Biochemist: The target is the ribosomal processing cysteine protease Prp from Ruminococcus sp.: MIKAEFFLKNSRFSGFRISGHSGYSDEGSDIVCASVSSAAMLTANMITDDFRIDASVSAENKILELKTKNIPDDSPAYRIINALYSHLDFIEQEYGDFITLRIIDNTEV

The starting design is a 69-residue minibinder: QSLADNFKSLEDFADFPADMIGENLKDVVKALTKEAAKKAGITDDKPTPEFVKEFVKLLGKWIAEKAAQ

The predicted pose of the binder on its target:
Amino acid sequence: MIKAEFFLKNSRFSGFRISGHSGYSDEGSDIVCASVSSAAMLTANMITDDFRIDASVSAENKILELKTKNIPDDSPAYRIINALYSHLDFIEQEYGDFITLRIIDNTEV
Amino acid sequence: QSLADNFKSLEDFADFPADMIGENLKDVVKALTKEAAKKAGITDDKPTPEFVKEFVKLLGKWIAEKAAQ
């Protein structure tokens, strides 16, 4: 099961973490895992490379994590991360056996 | 720090299948990595943001082809 965690700080998306990819695959889960991975990698690359937003991406221990740093209140990062959240929320609604979303508020990490 | 900065080499990136796609797709990820590196003009075995962009494009193509089967 894929776990998609979205970090909130002061009611704004500050980052995300994708983890818990299964070590097995059956028919259908490959496409869901690949789709989630594709969206997350696109989003991370867009934030750091296309928009050059102050953020760090880590890819360690089978976890993909993006955390924004000191960014202004009007940064496009908030909308970009919200778009990923909405996209994965839709995938969860259709493929809830393969992915679960969580919101993590007030610096649990 | 970009996603690409996390990897010392293309091989290091390709060993990241369980993070994004799943271990059973490791050979697919290796093939996509080789093609993306060629398209991104990688000559020093170091992933770049342009490499990541090409990889994501090829992964999208693979997803579409798989879904059509």
């Amino acid at each position: 099961m894929i776990k998609a965690e979205f970090f909130l700080k002061n009611s704004r998306f500050s980052g995300f973490r994708i983890s818990g990819h299964s070590g097995y695959s059956d028919e259908g889960s490959d496409i869901v895992c690949a789709s989630v991975s594709s969206a997350a990698m696109l989003t991370a690359n867009m934030i750091t490379d296309d928009f050059r937003i102050d953020a760090s991406v880590s890819a360690e221990n089978k976890i993909l994590e993006l955390k924004t740093k000191n960014i202004p209140d009007d940064s496009p990062a908030y909308r970009i991360i919200n778009a990923l959240y909405s996209h994965l929320d839709f995938i969860e609604q259709e493929y809830g056996d393969f992915i679960t979303l969580r919101i993590i508020d007030n610096t649990e990490v | 720090q970009s996603l690409a900065d996390n990897f010392k080499s293309l091989e290091d990136f390709a060993d990241f299948p369980a993070d994004m796609i799943g271990e059973n797709l490791k050979d697919v990820v290796k093939a996509l990595t080789k093609e993306a590196a060629k398209k991104a003009g990688i000559t020093d075995d170091k992933p770049t943001p342009e490499f990541v962009k090409e990889f994501v494009k090829l992964l999208g193509k693979w997803i579409a082809e798989k879904a059509a089967q």

Where do they meet?

Structural biologist: Mostly along the target helix running from Asp30 past Met41. The binder's third helix lies against it, while its first helix and N-terminal loop reach the neighbouring strands, around target Val57 and Ala59. All these structures and binding effects are computed, and would need confirming by experiment.

Biochemist: Call the best binder so far the parent. Is p.Leu59Ile likely to reinforce its interaction with the target?

Structural biologist: No, predicted binding stays about the same. In the third helix, isoleucine keeps leucine's contact with target Ser38 and adds Ala34. The site seems to accept either similarly sized aliphatic side chain, but the extra contact brings no clear benefit, so Leu59 stays.

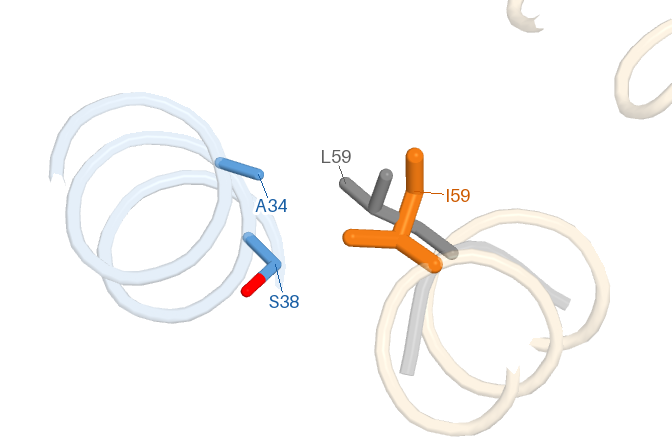
The p.Leu59Ile swap beside target Ala34 and Ser38, with the old side chain gray, the new one orange and target residues blue. Only one of the repeated predictions is pictured each time, with dashes for its possible hydrogen bonds; the discussion ignores those that don't recur across predictions.

Biochemist: Does the binder bind better with p.Phe13Leu, p.Phe16Met and p.Ala18Ile?

Structural biologist: No, it is predicted to bind far worse, with no reliable placement. In the parent's first helix, Phe16 rests against target Ala59, Phe13 grazes target Met41, and Ala18 makes no lasting contact. Losing both rings may disturb packing, though the swaps' effects cannot be separated.

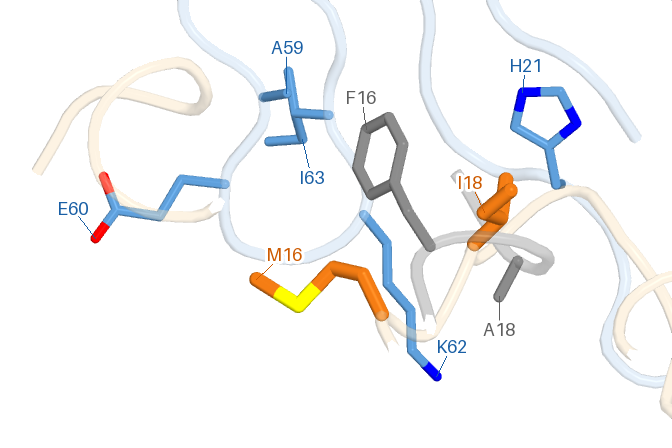
Swaps p.Phe16Met and p.Ala18Ile on the parent's pose, near target His21, Ala59 and Lys62.

Biochemist: Is the mutant with p.Met20Ala, p.Leu25Val and p.Phe55Leu a gain or a loss?

Structural biologist: A large predicted loss. Binder Met20 normally touches target Ser37 and Leu64, while Leu25 meets target Asp30 and Phe55 meets target Met41. All three side chains shrink, plausibly leaving gaps, but the mutant's position is too uncertain to tell.

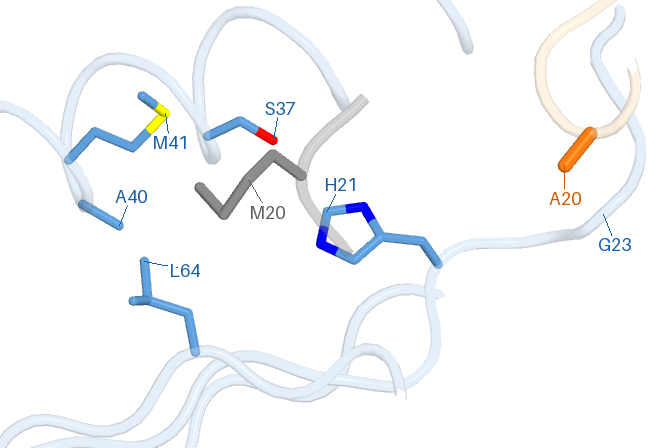
The p.Met20Ala swap on the parent's pose, with target His21, Ser37 and Leu64.

Biochemist: Are p.Ala18Ile, p.Pro49Ile and p.Ile63Val likely to strengthen the interaction?

Structural biologist: No, they are expected to weaken it. Binder position 49 loses its backbone hydrogen bond to target Asn45, and the shorter Val63 keeps target Ala34 but loses Ser35. Position 18 still has no steady partner. Those losses may outweigh a new salt bridge from binder Lys53 to target Asp50.

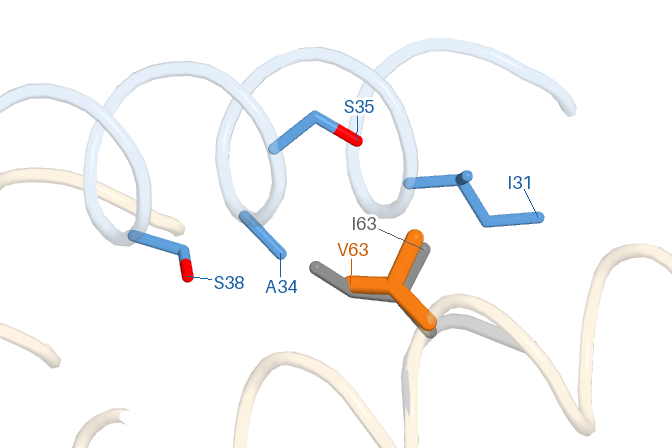
The p.Ile63Val swap beside target Ile31, Ala34 and Ser35.

Biochemist: Is binding better with p.Phe13His alone?

Structural biologist: No, far worse in the prediction, which finds no dependable arrangement. Binder Phe13 only brushes target Met41, so direct contacts hardly explain it. Its hydrophobic ring may support the binder's own fold in a way the more polar histidine cannot.

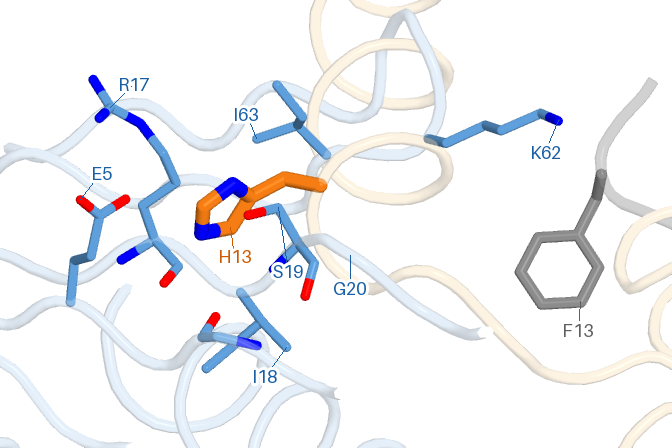
The p.Phe13His swap on the parent's pose, with target Arg17, Ile18 and Lys62.

Biochemist: Gain or loss for p.Leu3Asp?

Structural biologist: A large loss, as modelled. Leu3, in the binder's N-terminal loop, nestles against target Met41 and Val57. Burying a carboxylate between those hydrophobic groups is probably costly, and no convincing complex emerges.

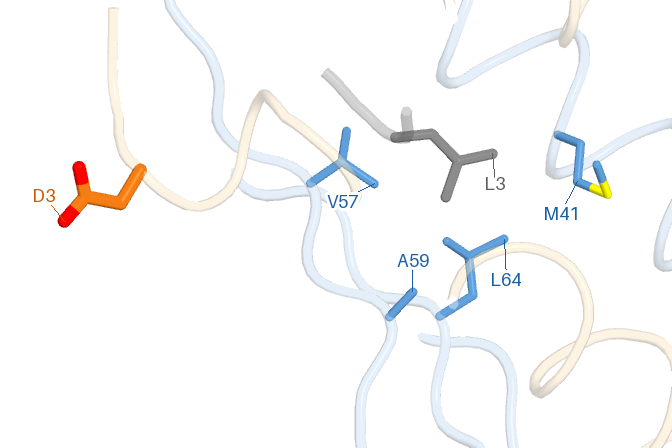
The p.Leu3Asp swap on the parent's pose, near target Met41 and Val57.

Biochemist: Is p.Leu25Arg likely to reinforce the interaction?

Structural biologist: Yes, it is predicted to. Leu25, in the loop after the binder's first helix, puts a hydrocarbon against the charged target Asp30. Arginine preserves that contact and adds a salt bridge, which likely explains the gain, although binder Gln1 loses a backbone hydrogen bond to target Ala55. This mutant becomes the parent.

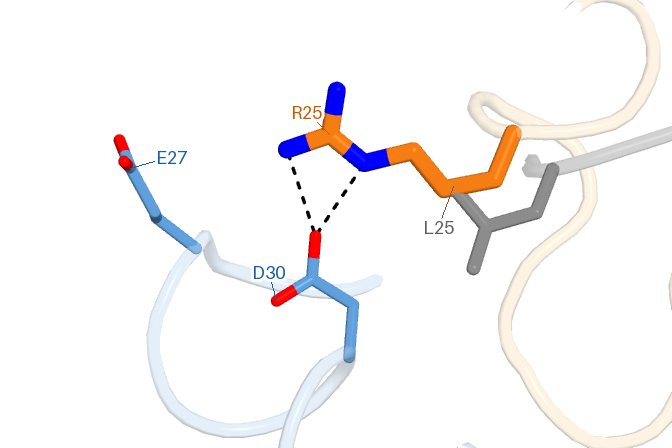
The p.Leu25Arg swap with target Glu27 and Asp30.

Biochemist: Does it bind better with p.Leu59Phe?

Structural biologist: No, computed binding is worse. Leucine touches target Ser38, and phenylalanine reaches Ala34 and Met41 as well. More contact need not mean a better fit: the rigid ring may be too bulky between these helices.

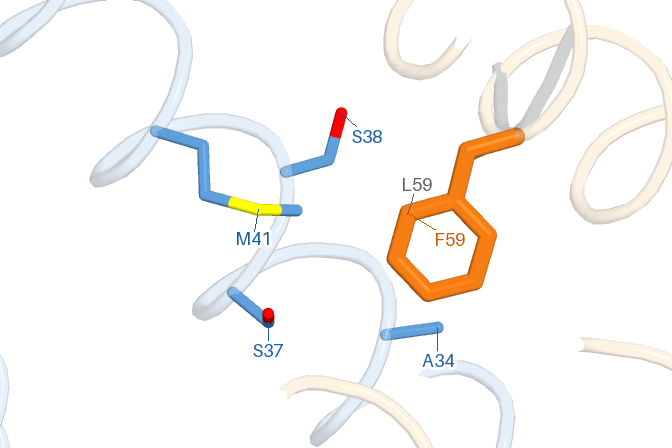
The p.Leu59Phe swap against target Ala34, Ser38 and Met41.

Biochemist: Do p.Leu3Ile, p.Phe7Tyr and p.Leu59Gly amount to a gain or a loss?

Structural biologist: A large expected loss, without a trustworthy bound structure. The parent sets Leu3 against target Met41 and Val57, Phe7 against target Ala59, and Leu59 against target Ser38. Glycine removes a side chain and tends to destabilize helices, but the altered branching or added hydroxyl could also contribute.

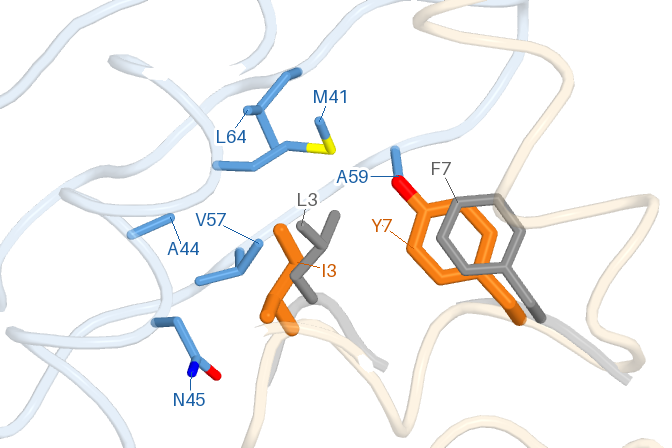
Swaps p.Leu3Ile and p.Phe7Tyr with target Met41, Val57 and Ala59.

Biochemist: Is the interaction likely to be strengthened by p.Ile63Leu?

Structural biologist: No, it is predicted to weaken. Leucine retains this third-helix position's contacts with target Ala34 and Ser35 and adds Ile31, so the contacts do not account for the decline. Isoleucine's shape may simply fit better.

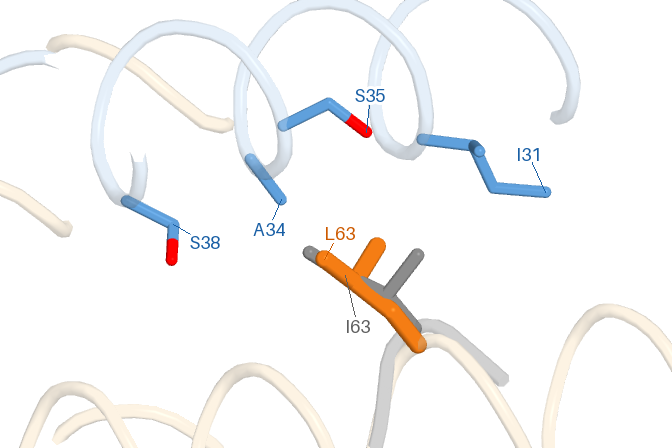
The p.Ile63Leu swap beside target Ile31, Ala34 and Ser35.

Biochemist: Does p.Asp15Pro make it bind better?

Structural biologist: No, modelled binding is far worse, and the binder's placement becomes uncertain. Asp15 only skims target Lys62, but it lies within the binder's first helix. Proline lacks the amide hydrogen for helical bonding and may distort that segment.

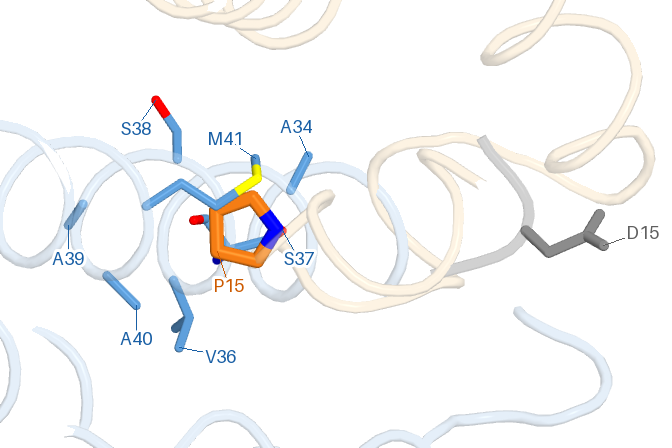
The p.Asp15Pro swap on the parent's pose, with target Ser37, Ser38 and Met41.

Biochemist: Is combining p.Asp19Trp, p.Pro49Ile and p.Lys66Ile a gain or a loss?

Structural biologist: A large computed loss. Binder position 66 gives up a salt bridge to target Glu27, and position 49 again loses its hydrogen bond to target Asn45. Trp19 stays against target Lys62 but trades His21 for Ser19 and Gly20. The missing polar interactions may matter, though no swap is isolated.

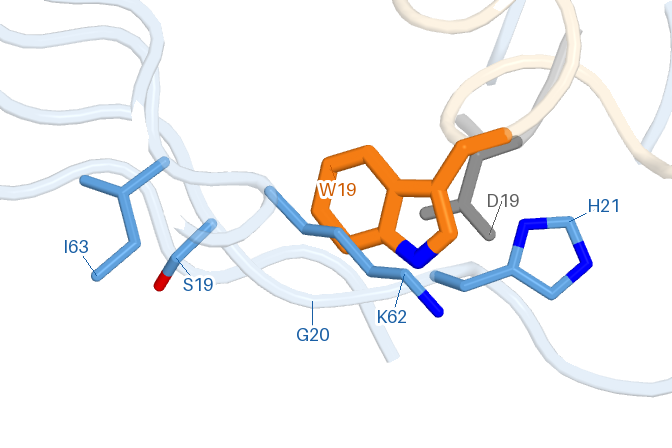
The p.Asp19Trp swap near target Ser19, Gly20, His21 and Lys62.

Biochemist: Are p.Ser2Leu, p.Val56Arg and p.Trp62Tyr likely to reinforce binding?

Structural biologist: No, they are predicted to undermine it severely, leaving no credible docking. Binder Ser2 is peripheral, whereas Val56 sits against target Met41 and Trp62 against target Ala34. A long, charged arginine could suit that hydrophobic contact poorly, and tyrosine offers less surface than tryptophan.

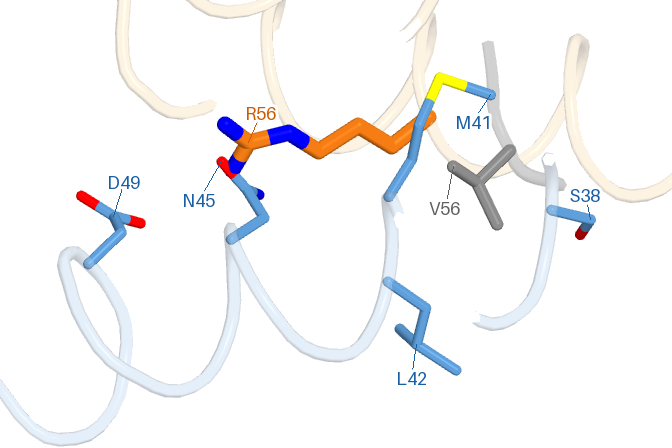
The p.Val56Arg swap on the parent's pose, near target Met41, Leu42 and Asn45.

Biochemist: Does the binder do better with p.Pro17Asn?

Structural biologist: Yes, predicted binding is better. Proline scarcely reaches target Ser37, while asparagine lies against target Met41. Nearby, binder Phe16 leaves target Met41 and gains target Glu60 and Ile63, and binder Met20 trades target Ser37 for Lys62. Removing proline may let the first helix settle more comfortably. Asn17 joins Arg25 in the parent.

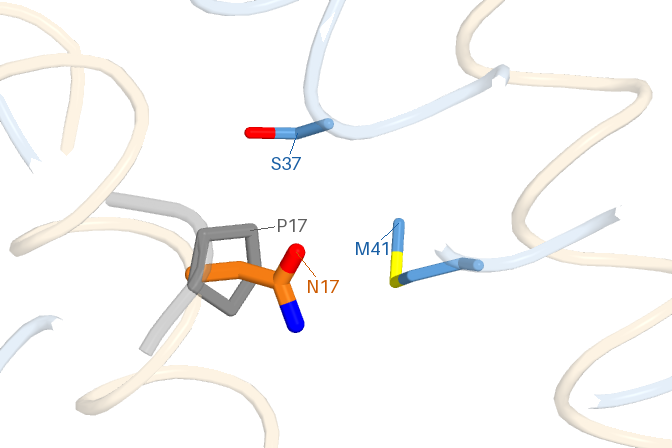
The p.Pro17Asn swap beside target Ser37 and Met41.

Biochemist: Gain or loss with p.Lys39Arg, p.Gly60Asn and p.Lys66Glu?

Structural biologist: A predicted gain, and all three carry forward. Binder Asn60 hydrogen-bonds to target Ser38, where glycine has no steady contact. Glu66 maintains the packing against target Ile31, and Arg39, in the second helix, has no regular target partner. Binder Arg25 loses a salt bridge to target Glu27. The new hydrogen bond is a plausible contributor, but the credit belongs to the set.

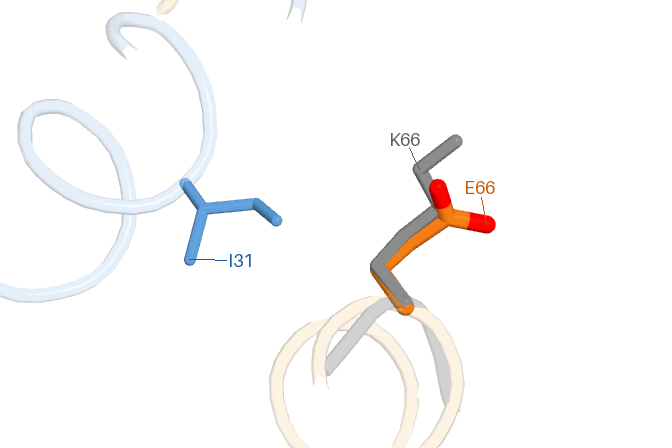
The p.Lys66Glu swap beside target Ile31.

Biochemist: Is the interaction likely to be reinforced by p.Asn6Gln, p.Asp19Phe and p.Ile21Lys?

Structural biologist: No, it is expected to be far weaker, with no well-defined binding mode. Binder Asn6 hydrogen-bonds to the backbone of target Val57 and Ala59, a geometry the longer glutamine may miss. The other swaps remove an acid beside target Lys62 and put a charge near target Ala34. Any could hurt.

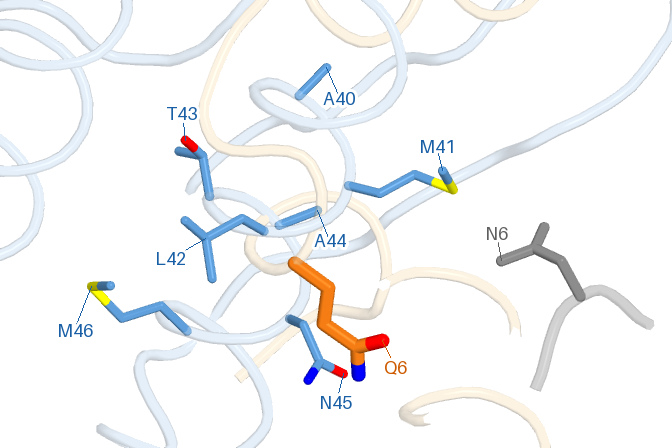
The p.Asn6Gln swap on the parent's pose, with target Met41, Ala44 and Asn45.

Biochemist: Is binding better with p.Asn17Lys, p.Ile21Val and p.Leu59Tyr?

Structural biologist: No, far worse by prediction. Lys17 adds a hydrogen bond to target Ser37, but position 21 shifts from target Ala34 to Cys33, and Tyr59 loses target Ser38. Binder Arg25, Phe55 and Ile63 also lose packing contacts, suggesting the combination unsettles the wider interface.

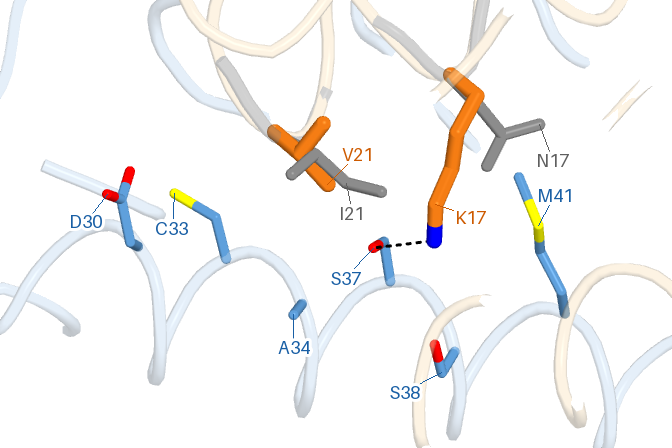
Swaps p.Ile21Val and p.Asn17Lys with target Cys33, Ala34, Ser37 and Met41.

Biochemist: Which design comes out best overall?

Structural biologist: The one carrying p.Pro17Asn, p.Leu25Arg, p.Lys39Arg, p.Gly60Asn and p.Lys66Glu. It has a confidently modelled interface and is predicted to bind far better than the start: QSLADNFKSLEDFADFNADMIGENRKDVVKALTKEAAKRAGITDDKPTPEFVKEFVKLLNKWIAEEAAQ

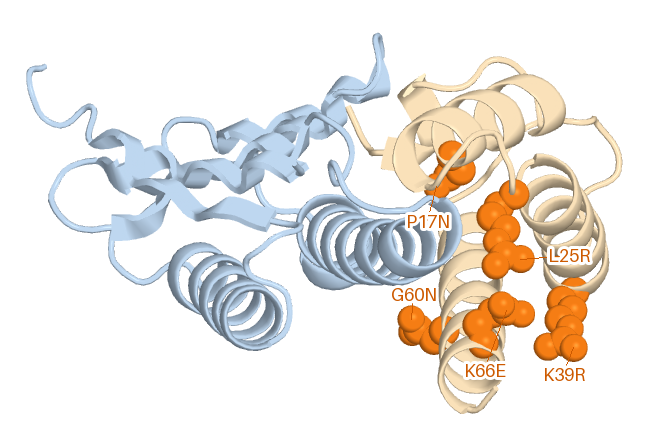
The final complex, with the target pale blue, the binder pale orange and side chains changed from the start as orange spheres.

Biochemist: What does this target want from a binder?

Structural biologist: The predictions favor closely fitted hydrophobic packing. Binder Leu3, Phe13, Phe55 and Val56 surround target Met41; binder Phe7 and Phe16 cover target Ala59; and binder Ile21, Leu59 and Ile63 meet target Ala34. Shape matters: position 59 prefers leucine or isoleucine to phenylalanine, and position 63 prefers isoleucine to leucine.

They also favor matched polar groups, most clearly binder Arg25 opposite target Asp30, and asparagine over proline at 17. The best design hydrogen-bonds through Asn6 to the target's strand backbone, through Asn60 to target Ser38, and through the Pro49 backbone to target Asn45, though none of these bonds is tested alone.

The predictions argue against aspartate at binder position 3, histidine at 13 and proline at 15, and against assuming that extra contacts improve predicted binding or that a residue with little target contact is free to change.